Changing a minibinder against a Stutzerimonas nitrititolerans response regulator

The target was a response regulator from Stutzerimonas nitrititolerans, with this sequence: MTLYLPVDRAGSHRAEEAGDSDAKRILLVEDDQHLAVVAGDMLEMMGFDVSIAHSANEALQLINRLPRIDLLFSDIVMPGGTNGLELANHIRERRPELPILLASGFSNAQQKDALIYPLLDKPYTYEKLADALHELL

The binder, an 89-residue miniprotein, started from this sequence: SSEFERLADRFNAMNIMYFYLRRLLEVRQIPDRREREREVRELLREFKREHPGNARDFLEFLREFARSSSGKRREFYEFVIRALEELMQ

Folding the sequences together gives this model.
Amino acid sequence: MTLYLPVDRAGSHRAEEAGDSDAKRILLVEDDQHLAVVAGDMLEMMGFDVSIAHSANEALQLINRLPRIDLLFSDIVMPGGTNGLELANHIRERRPELPILLASGFSNAQQKDALIYPLLDKPYTYEKLADALHELL
Amino acid sequence: SSEFERLADRFNAMNIMYFYLRRLLEVRQIPDRREREREVRELLREFKREHPGNARDFLEFLREFARSSSGKRREFYEFVIRALEELMQ
């Protein structure tokens, strides 16, 4: 599928940011690979390091392996098994101090179940994402 | 800054387009054709009201999905495309 996304990270300015190892690290959980790349690039341009998971299971593996995650950013609803709310609950049990931001879709029932987490209503802009991240970090 | 603005515009547009695509795919599962078509039109009216500046981009986005699909899935996208074109007139 031809998409609107850039497919490489050459424009991420890695070379210019070589001394930027202190950046906060966001674990981005997004099942759509193309949206994940664009979101990851946006977060990097905002000054964050990004780890991307495409499922709840992948996110759990990454959070166990990575030395530091400063914030979990996940959709509430993801296709397949465990949804983003279940992921958030599981991670909060193990890391209660880790900030969690959820992206909320149209389903009102799932939004009520997520009331204990900061929510970013879909569709959101980069400005709203930036505001939410600055509040939590 | 110009690179950032282009990425930001793309990010914002993709968030909108994927949000509505996912909802359209749920509507596609409705077995009754008349109900399904009514729900598609309602979603597209909401889209046009909330995101009028993204309509052309969304049309091109849907055309890409139609091109990469076949059978009943392609027919669904083609219906959505026609309905959106009608709203844009």

Every structure and outcome here was predicted by computation, and none was measured in the laboratory.

The first design changed the binder by R22T/F65M, and it ranked about the same as the start, which remained the parent sequence, the best so far and the basis for further changes. R22, on the binder's first helix, had formed salt bridges with target E30, D31 and D75, whereas threonine made no lasting contact. Position 65, on the third helix, had no stable partner either way. Arginine had also sat near the target's positively charged K122, so repulsion may have offset some of its attraction.

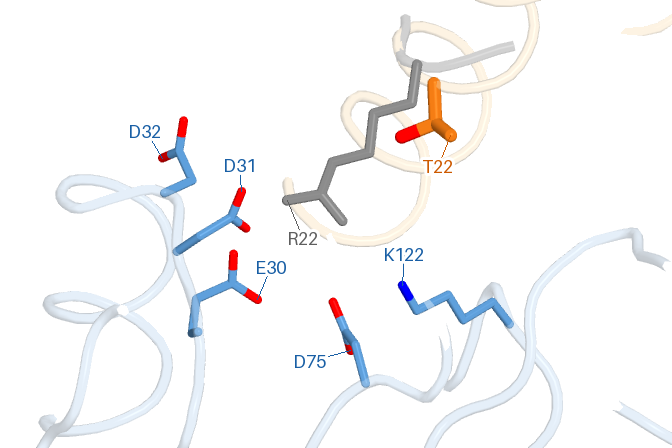
R22T is shown with the old side chain in gray, the new one in orange, and target E30, D31, D32, D75 and K122 in blue. In every panel, a dashed line is a polar contact in that particular model; the text goes by what most predictions agree on, which may be fewer bonds.

With L7K/M14Q/R23Y, the design was predicted to bind more weakly. Binder L7 had rested against target D41, M42 and M45, but lysine only grazed M45 and Y126. As the binder shifted, its residue 14 traded target H34 and L35 for M42 and M45, and its residue 23 lost target F106. Making two hydrophobic side chains polar plausibly suited this greasy surface poorly.

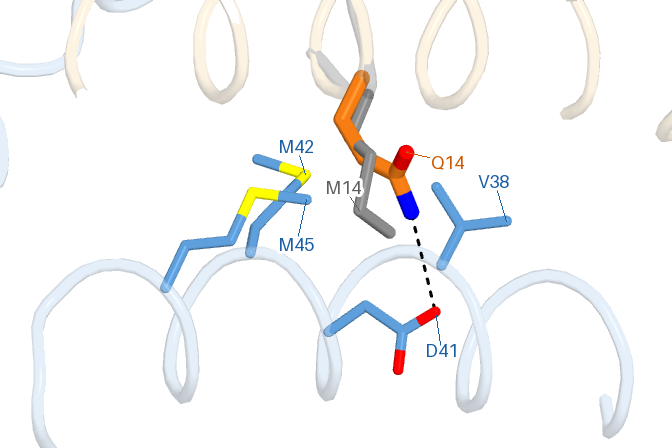
M14Q is shown with target V38, D41, M42 and M45, the old binder laid onto the new pose.

F11R/F65D was predicted to be tolerated, without displacing the parent sequence. Binder F11 had nestled among target V38, A39, M42, Y124, T125, Y126 and L129. In a different pose, arginine lay against target M45 and Y126, and binder D65 reached target H34. The contacts did not explain why leaving that pocket cost so little.

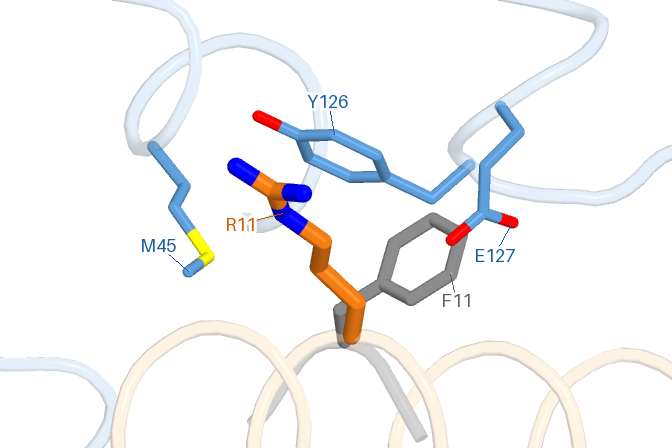
F11R appears with target M45, Y126 and E127, the old binder overlaid on the new pose.

Next came N15T/R23E/F61N, which the calculation disfavored. Binder T15 made a hydrogen bond to the backbone of target Y124, and binder E23 kept the contact with target F106. On the third helix, residue 61 exchanged its contact with target Y4 for hydrogen bonds to the backbone of target M1 and L3. Meanwhile, binder Y18 lost its hydrogen bond to target D32, so the new bonds may not have repaid the losses.

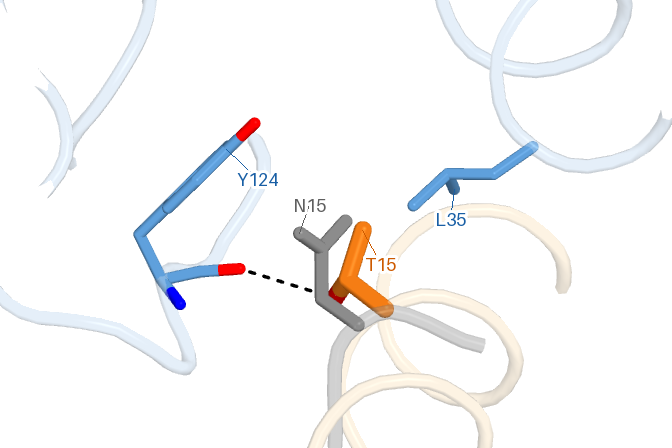
N15T is shown beside target L35 and Y124.

The design carrying F11Q/E64K/F65Y ranked far worse. The binder docked differently, with its Q11 out of the pocket and against target M45 and Y126. Binder residue 64 left target T2 and only brushed L3, while binder Y65 met target H34. Arginine at position 11 had made the same contacts without penalty, so leaving the pocket could not by itself explain this drop.

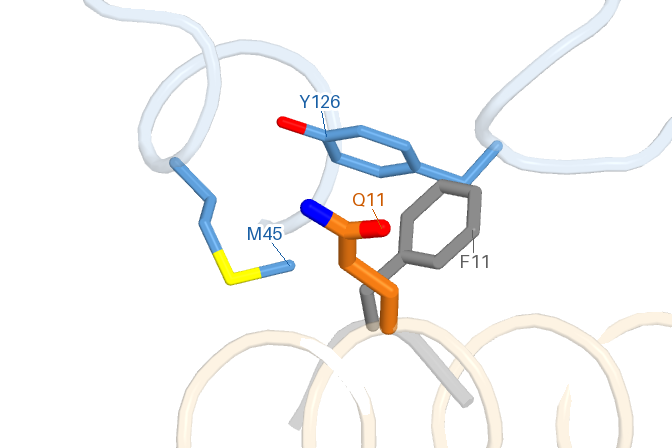
F11Q appears with target M45 and Y126, the old binder laid onto the new pose.

With F4V/L7I/F19Y, the modelled interface deteriorated sharply. Binder F4 had covered target M42, M45 and Y126, but the smaller valine scarcely reached M45. Binder residue 7 lost target D41, and binder M14 lost target L35. Tyrosine at 19 kept the same neighbors, target G105, F106, K122 and P123, which suggested that the cost lay in thinner packing near the start of the helix.

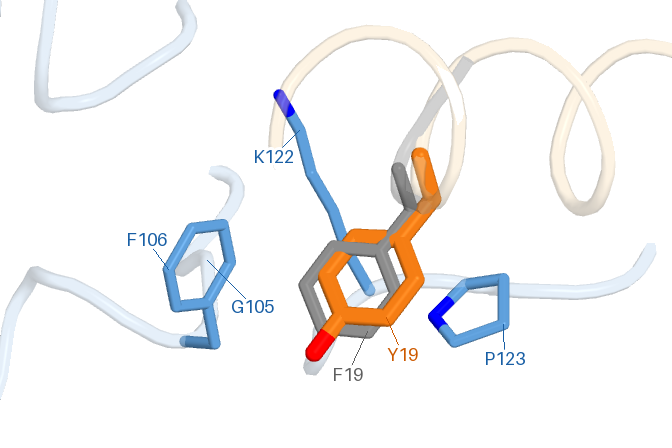
F19Y is shown among target G105, F106, K122 and P123.

F11L/Y18N/D57Y was predicted to be severely damaging. Leucine at 11 retained target V38, A39, M42 and Y126 but no longer reached Y124, T125 or L129. Asparagine at 18 still hydrogen-bonded to target D32 and touched L35, while position 57 stayed out of the interface. Although binder N15 gained contacts, removing two aromatic rings from the binding face may have left it underfilled.

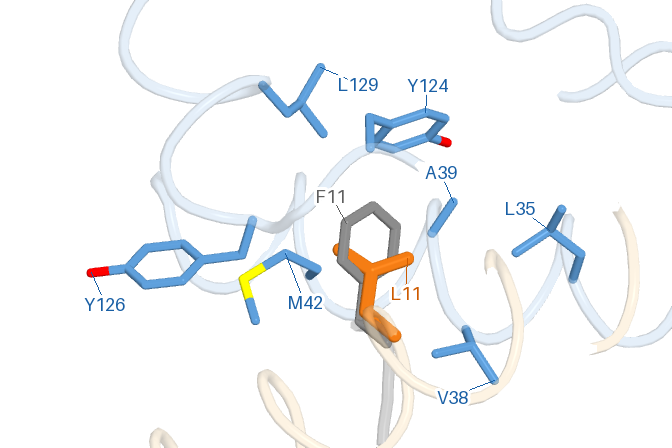
F11L is shown with target L35, V38, A39, M42, Y124, Y126 and L129.

L7R/F11L/E60D was predicted to bind more tightly, and it became the parent sequence. Arginine at 7 kept only target M45, leucine at 11 lay against target V38, D41 and M42, and position 60 had no stable contact before or after. The pose shifted, bringing binder N15 against target V38 and M42, with a hydrogen bond to the backbone of Y124. That reseating may have helped. F11L had also been in the previous design, so its value apparently depended on the changes around it.

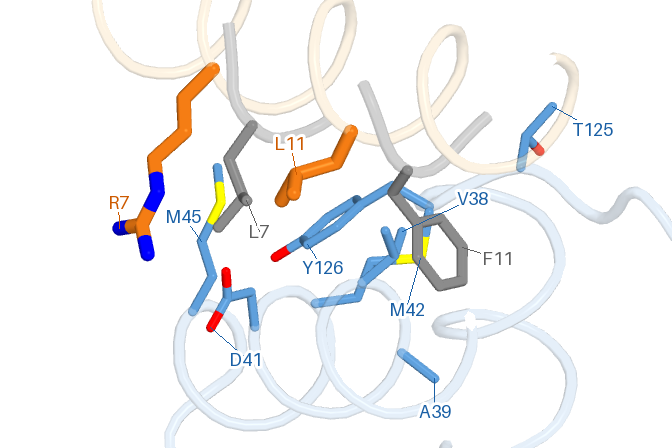
F11L and L7R appear with target V38, A39, D41, M42, M45, T125 and Y126.

On this new parent sequence, F4R/I16K/E46L ranked worse. Binder F4 had touched target M45 and Y126, binder I16 had met target P123, and E46, on the binder's second helix, had reached target F106. None of the replacements held a contact, and the binder took a different pose. Putting charges at two hydrophobic contact points was a plausible cause.

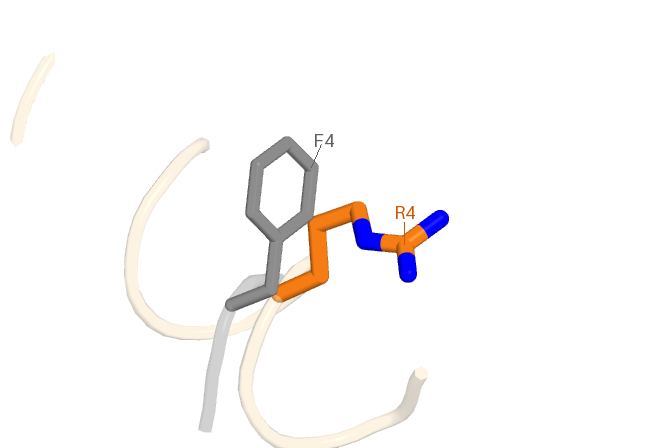
F4R is shown with the old binder laid onto the new pose and no target residue near enough to draw.

L11K/E46R left the ranking essentially unchanged and was not kept. In another pose, lysine at 11 lay against target M45 and Y126 instead of V38, D41 and M42, and residue 46 let go of target F106. As with arginine earlier, a long, positively charged side chain at 11 seemed to be accommodated by docking differently.

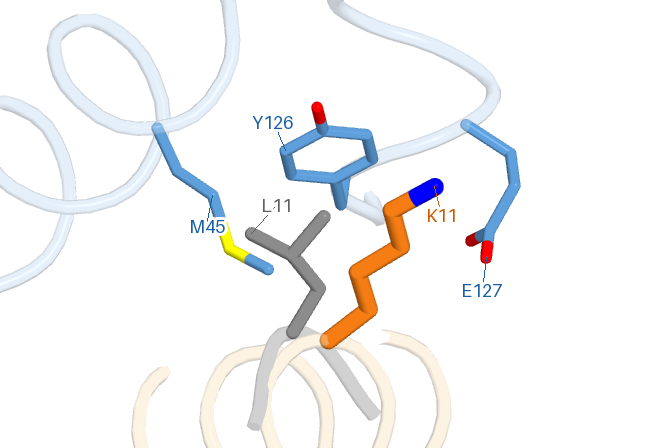
L11K appears with target M45, Y126 and E127, the old binder overlaid on the new pose.

F4S/R7Q/N12W was strongly disfavored by the calculation. Binder N12 had touched target T125 and hydrogen-bonded to the backbone of Y126, whereas the bulky tryptophan only skimmed Y126 and E127. Serine at 4 lost contact, and the pose changed. Binder Q7 found a hydrogen bond to the backbone of target M45, apparently too little to replace the hold around target Y126.

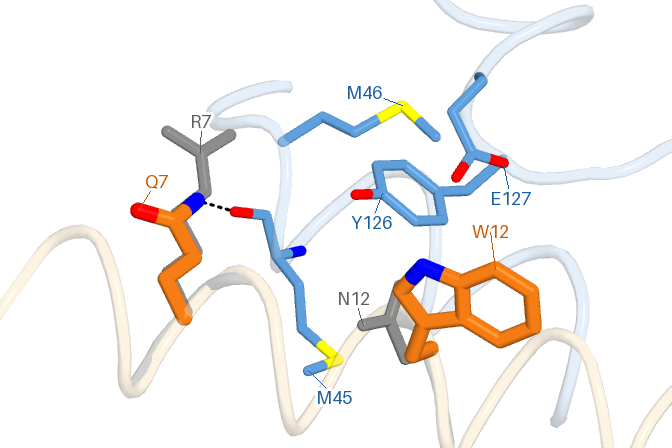
N12W and R7Q are shown with target M45, M46, Y126 and E127, the old binder laid onto the new pose.

The design with F4Y/N12D/F19N was predicted to bind far more weakly. The binder could not be placed reliably, so there were no new contacts to interpret. In the parent sequence, these positions had engaged the target from M45 and Y126 across to G105, K122 and P123. Disturbing both ends of that surface together may have removed too much support.

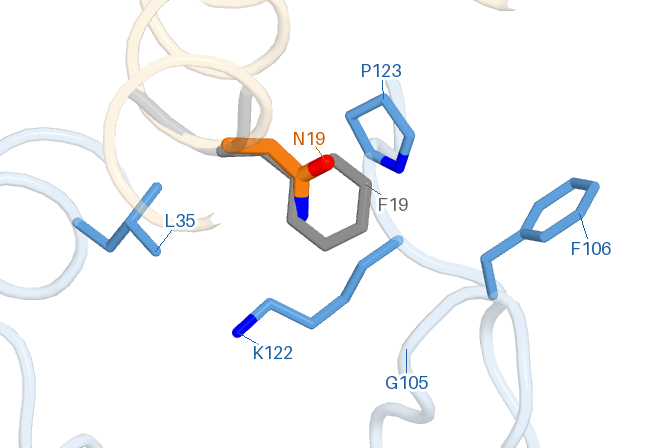
F19N appears with target L35, G105, F106, K122 and P123, the variant laid onto the earlier design's pose.

With N15M/F19Y, the modelled interface improved, and both changes passed into the parent sequence. Methionine at 15 gave up asparagine's hydrogen bond to the target backbone, kept target V38 and M42, and added packing against A39, P123 and Y124. Tyrosine at 19 held target K122 and P123 but lost G105. A flexible hydrophobic side chain filling the space between the target's helix and loop was the likelier source of the gain, although neither change was tested alone.

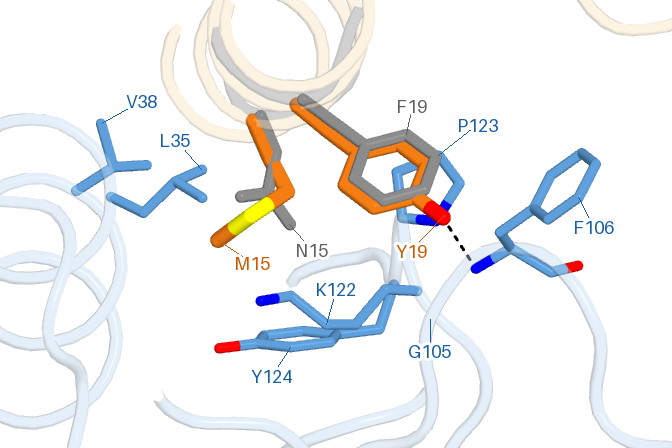
N15M and F19Y are shown with target L35, V38, G105, F106, K122, P123 and Y124.

R23Q/E46F ranked about level with this parent sequence and was not carried forward. Neither arginine nor glutamine at 23 had a lasting partner, while phenylalanine at 46 gained a contact with target F106. Pairing aromatic rings there, away from the main binding helix, appeared to add little.

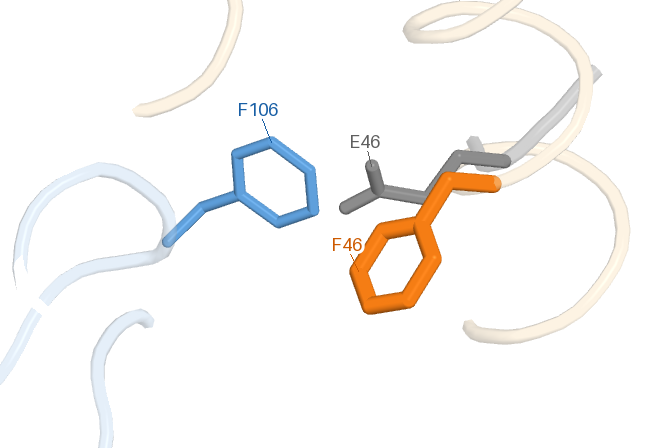
E46F is shown beside target F106.

I16K/Y19H was predicted to be damaging. Lysine at 16 still touched target P123, and histidine at 19 still touched target K122 and P123, so the contacts alone did not explain the result. Perhaps the proline ring was better covered by isoleucine and tyrosine, or an added positive charge was unwelcome near target K122.

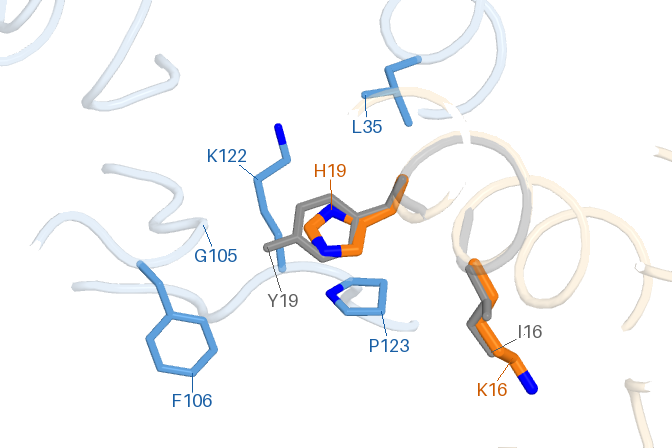
Y19H and I16K appear with target L35, G105, F106, K122 and P123.

Y18N/Y19W/R22N ranked worse than the parent sequence. Binder Y18 had spanned target H34, L35 and V38, but asparagine reached only L35. Residue 22 exchanged its salt bridges for a hydrogen bond to target D32, while tryptophan at 19 added target G105. Since losing those salt bridges had been tolerated earlier, the missing ring at 18 was a reasonable suspect.

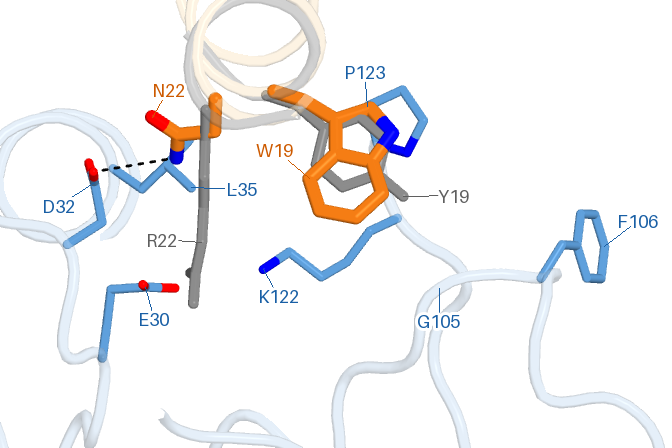
R22N and Y19W are shown with target E30, D32, L35, G105, F106, K122 and P123.

With L11F/Y18F/R23K, the modelled interface deteriorated greatly. The restored phenylalanine at 11 reached target V38, M42, Y124, T125 and Y126, while binder M15 lost target A39, M42 and P123 and picked up L35. This suggested that the two large side chains competed for the same space. Residue 18 also lost its hydroxyl and its contact with target V38, which may have contributed. Residue 23 remained without a partner.

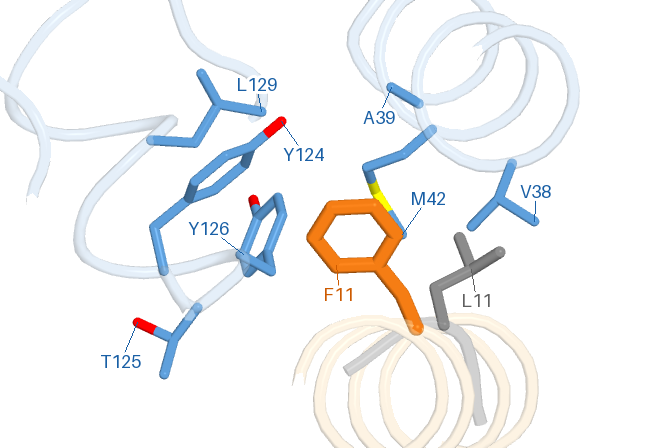
L11F appears among target V38, A39, M42, Y124, T125, Y126 and L129.

M15V/Y18S was predicted to bind much more weakly. The short, branched valine kept target M42, P123 and Y124 and gained L35, but lost V38 and A39. Serine at 18 retained only target L35, and binder R22 no longer lay against target D32. Shrinking both side chains probably left the target's helix poorly covered.

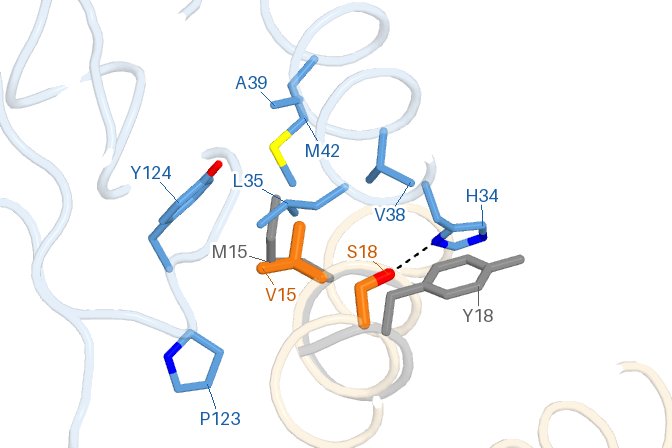
M15V and Y18S are shown with target H34, L35, V38, A39, M42, P123 and Y124.

The best design overall carried L7R/F11L/N15M/F19Y/E60D. It ranked far better than the start, and its interface was predicted with confidence. Its sequence was: SSEFERRADRLNAMMIMYYYLRRLLEVRQIPDRREREREVRELLREFKREHPGNARDFLDFLREFARSSSGKRREFYEFVIRALEELMQ

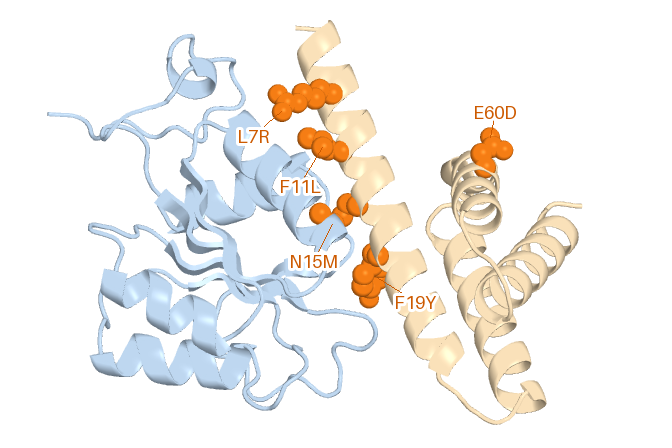
The whole final complex is shown with the target in pale blue, the binder in pale orange, and side chains that differ from the start as orange spheres.

What the predictions favored against this target was a single helix laying a mostly hydrophobic face across the target's H34 to M45 and K122 to Y126. Because changes always came in groups, the preference at each position remained an inference. At the center, the favored pairing was a long, flexible methionine at binder position 15 with a moderately sized leucine at 11. Toward one end, the predictions favored phenylalanine at 4 against target M45 and Y126, and asparagine at 12 to hydrogen-bond with the target backbone, while position 7 could carry arginine. Toward the other, they favored tyrosine at 18 across target H34, L35 and V38, with a hydrophobic isoleucine at 16 and an aromatic tyrosine at 19 around target P123.

Binder R22 paired with the target's acidic E30, D31 and D75, although an early design lost it without apparent cost, and extra contact with target F106 brought no evident gain. The calculations argued against replacing the binder's F4, N12 or Y18, putting lysine at 16, using short branched residues at 15 or smaller polar ones at 19, and crowding M15 with phenylalanine at 11. On the whole, they favored side chains that fitted together over the target's hydrophobic surface more than they favored extra hydrogen bonds.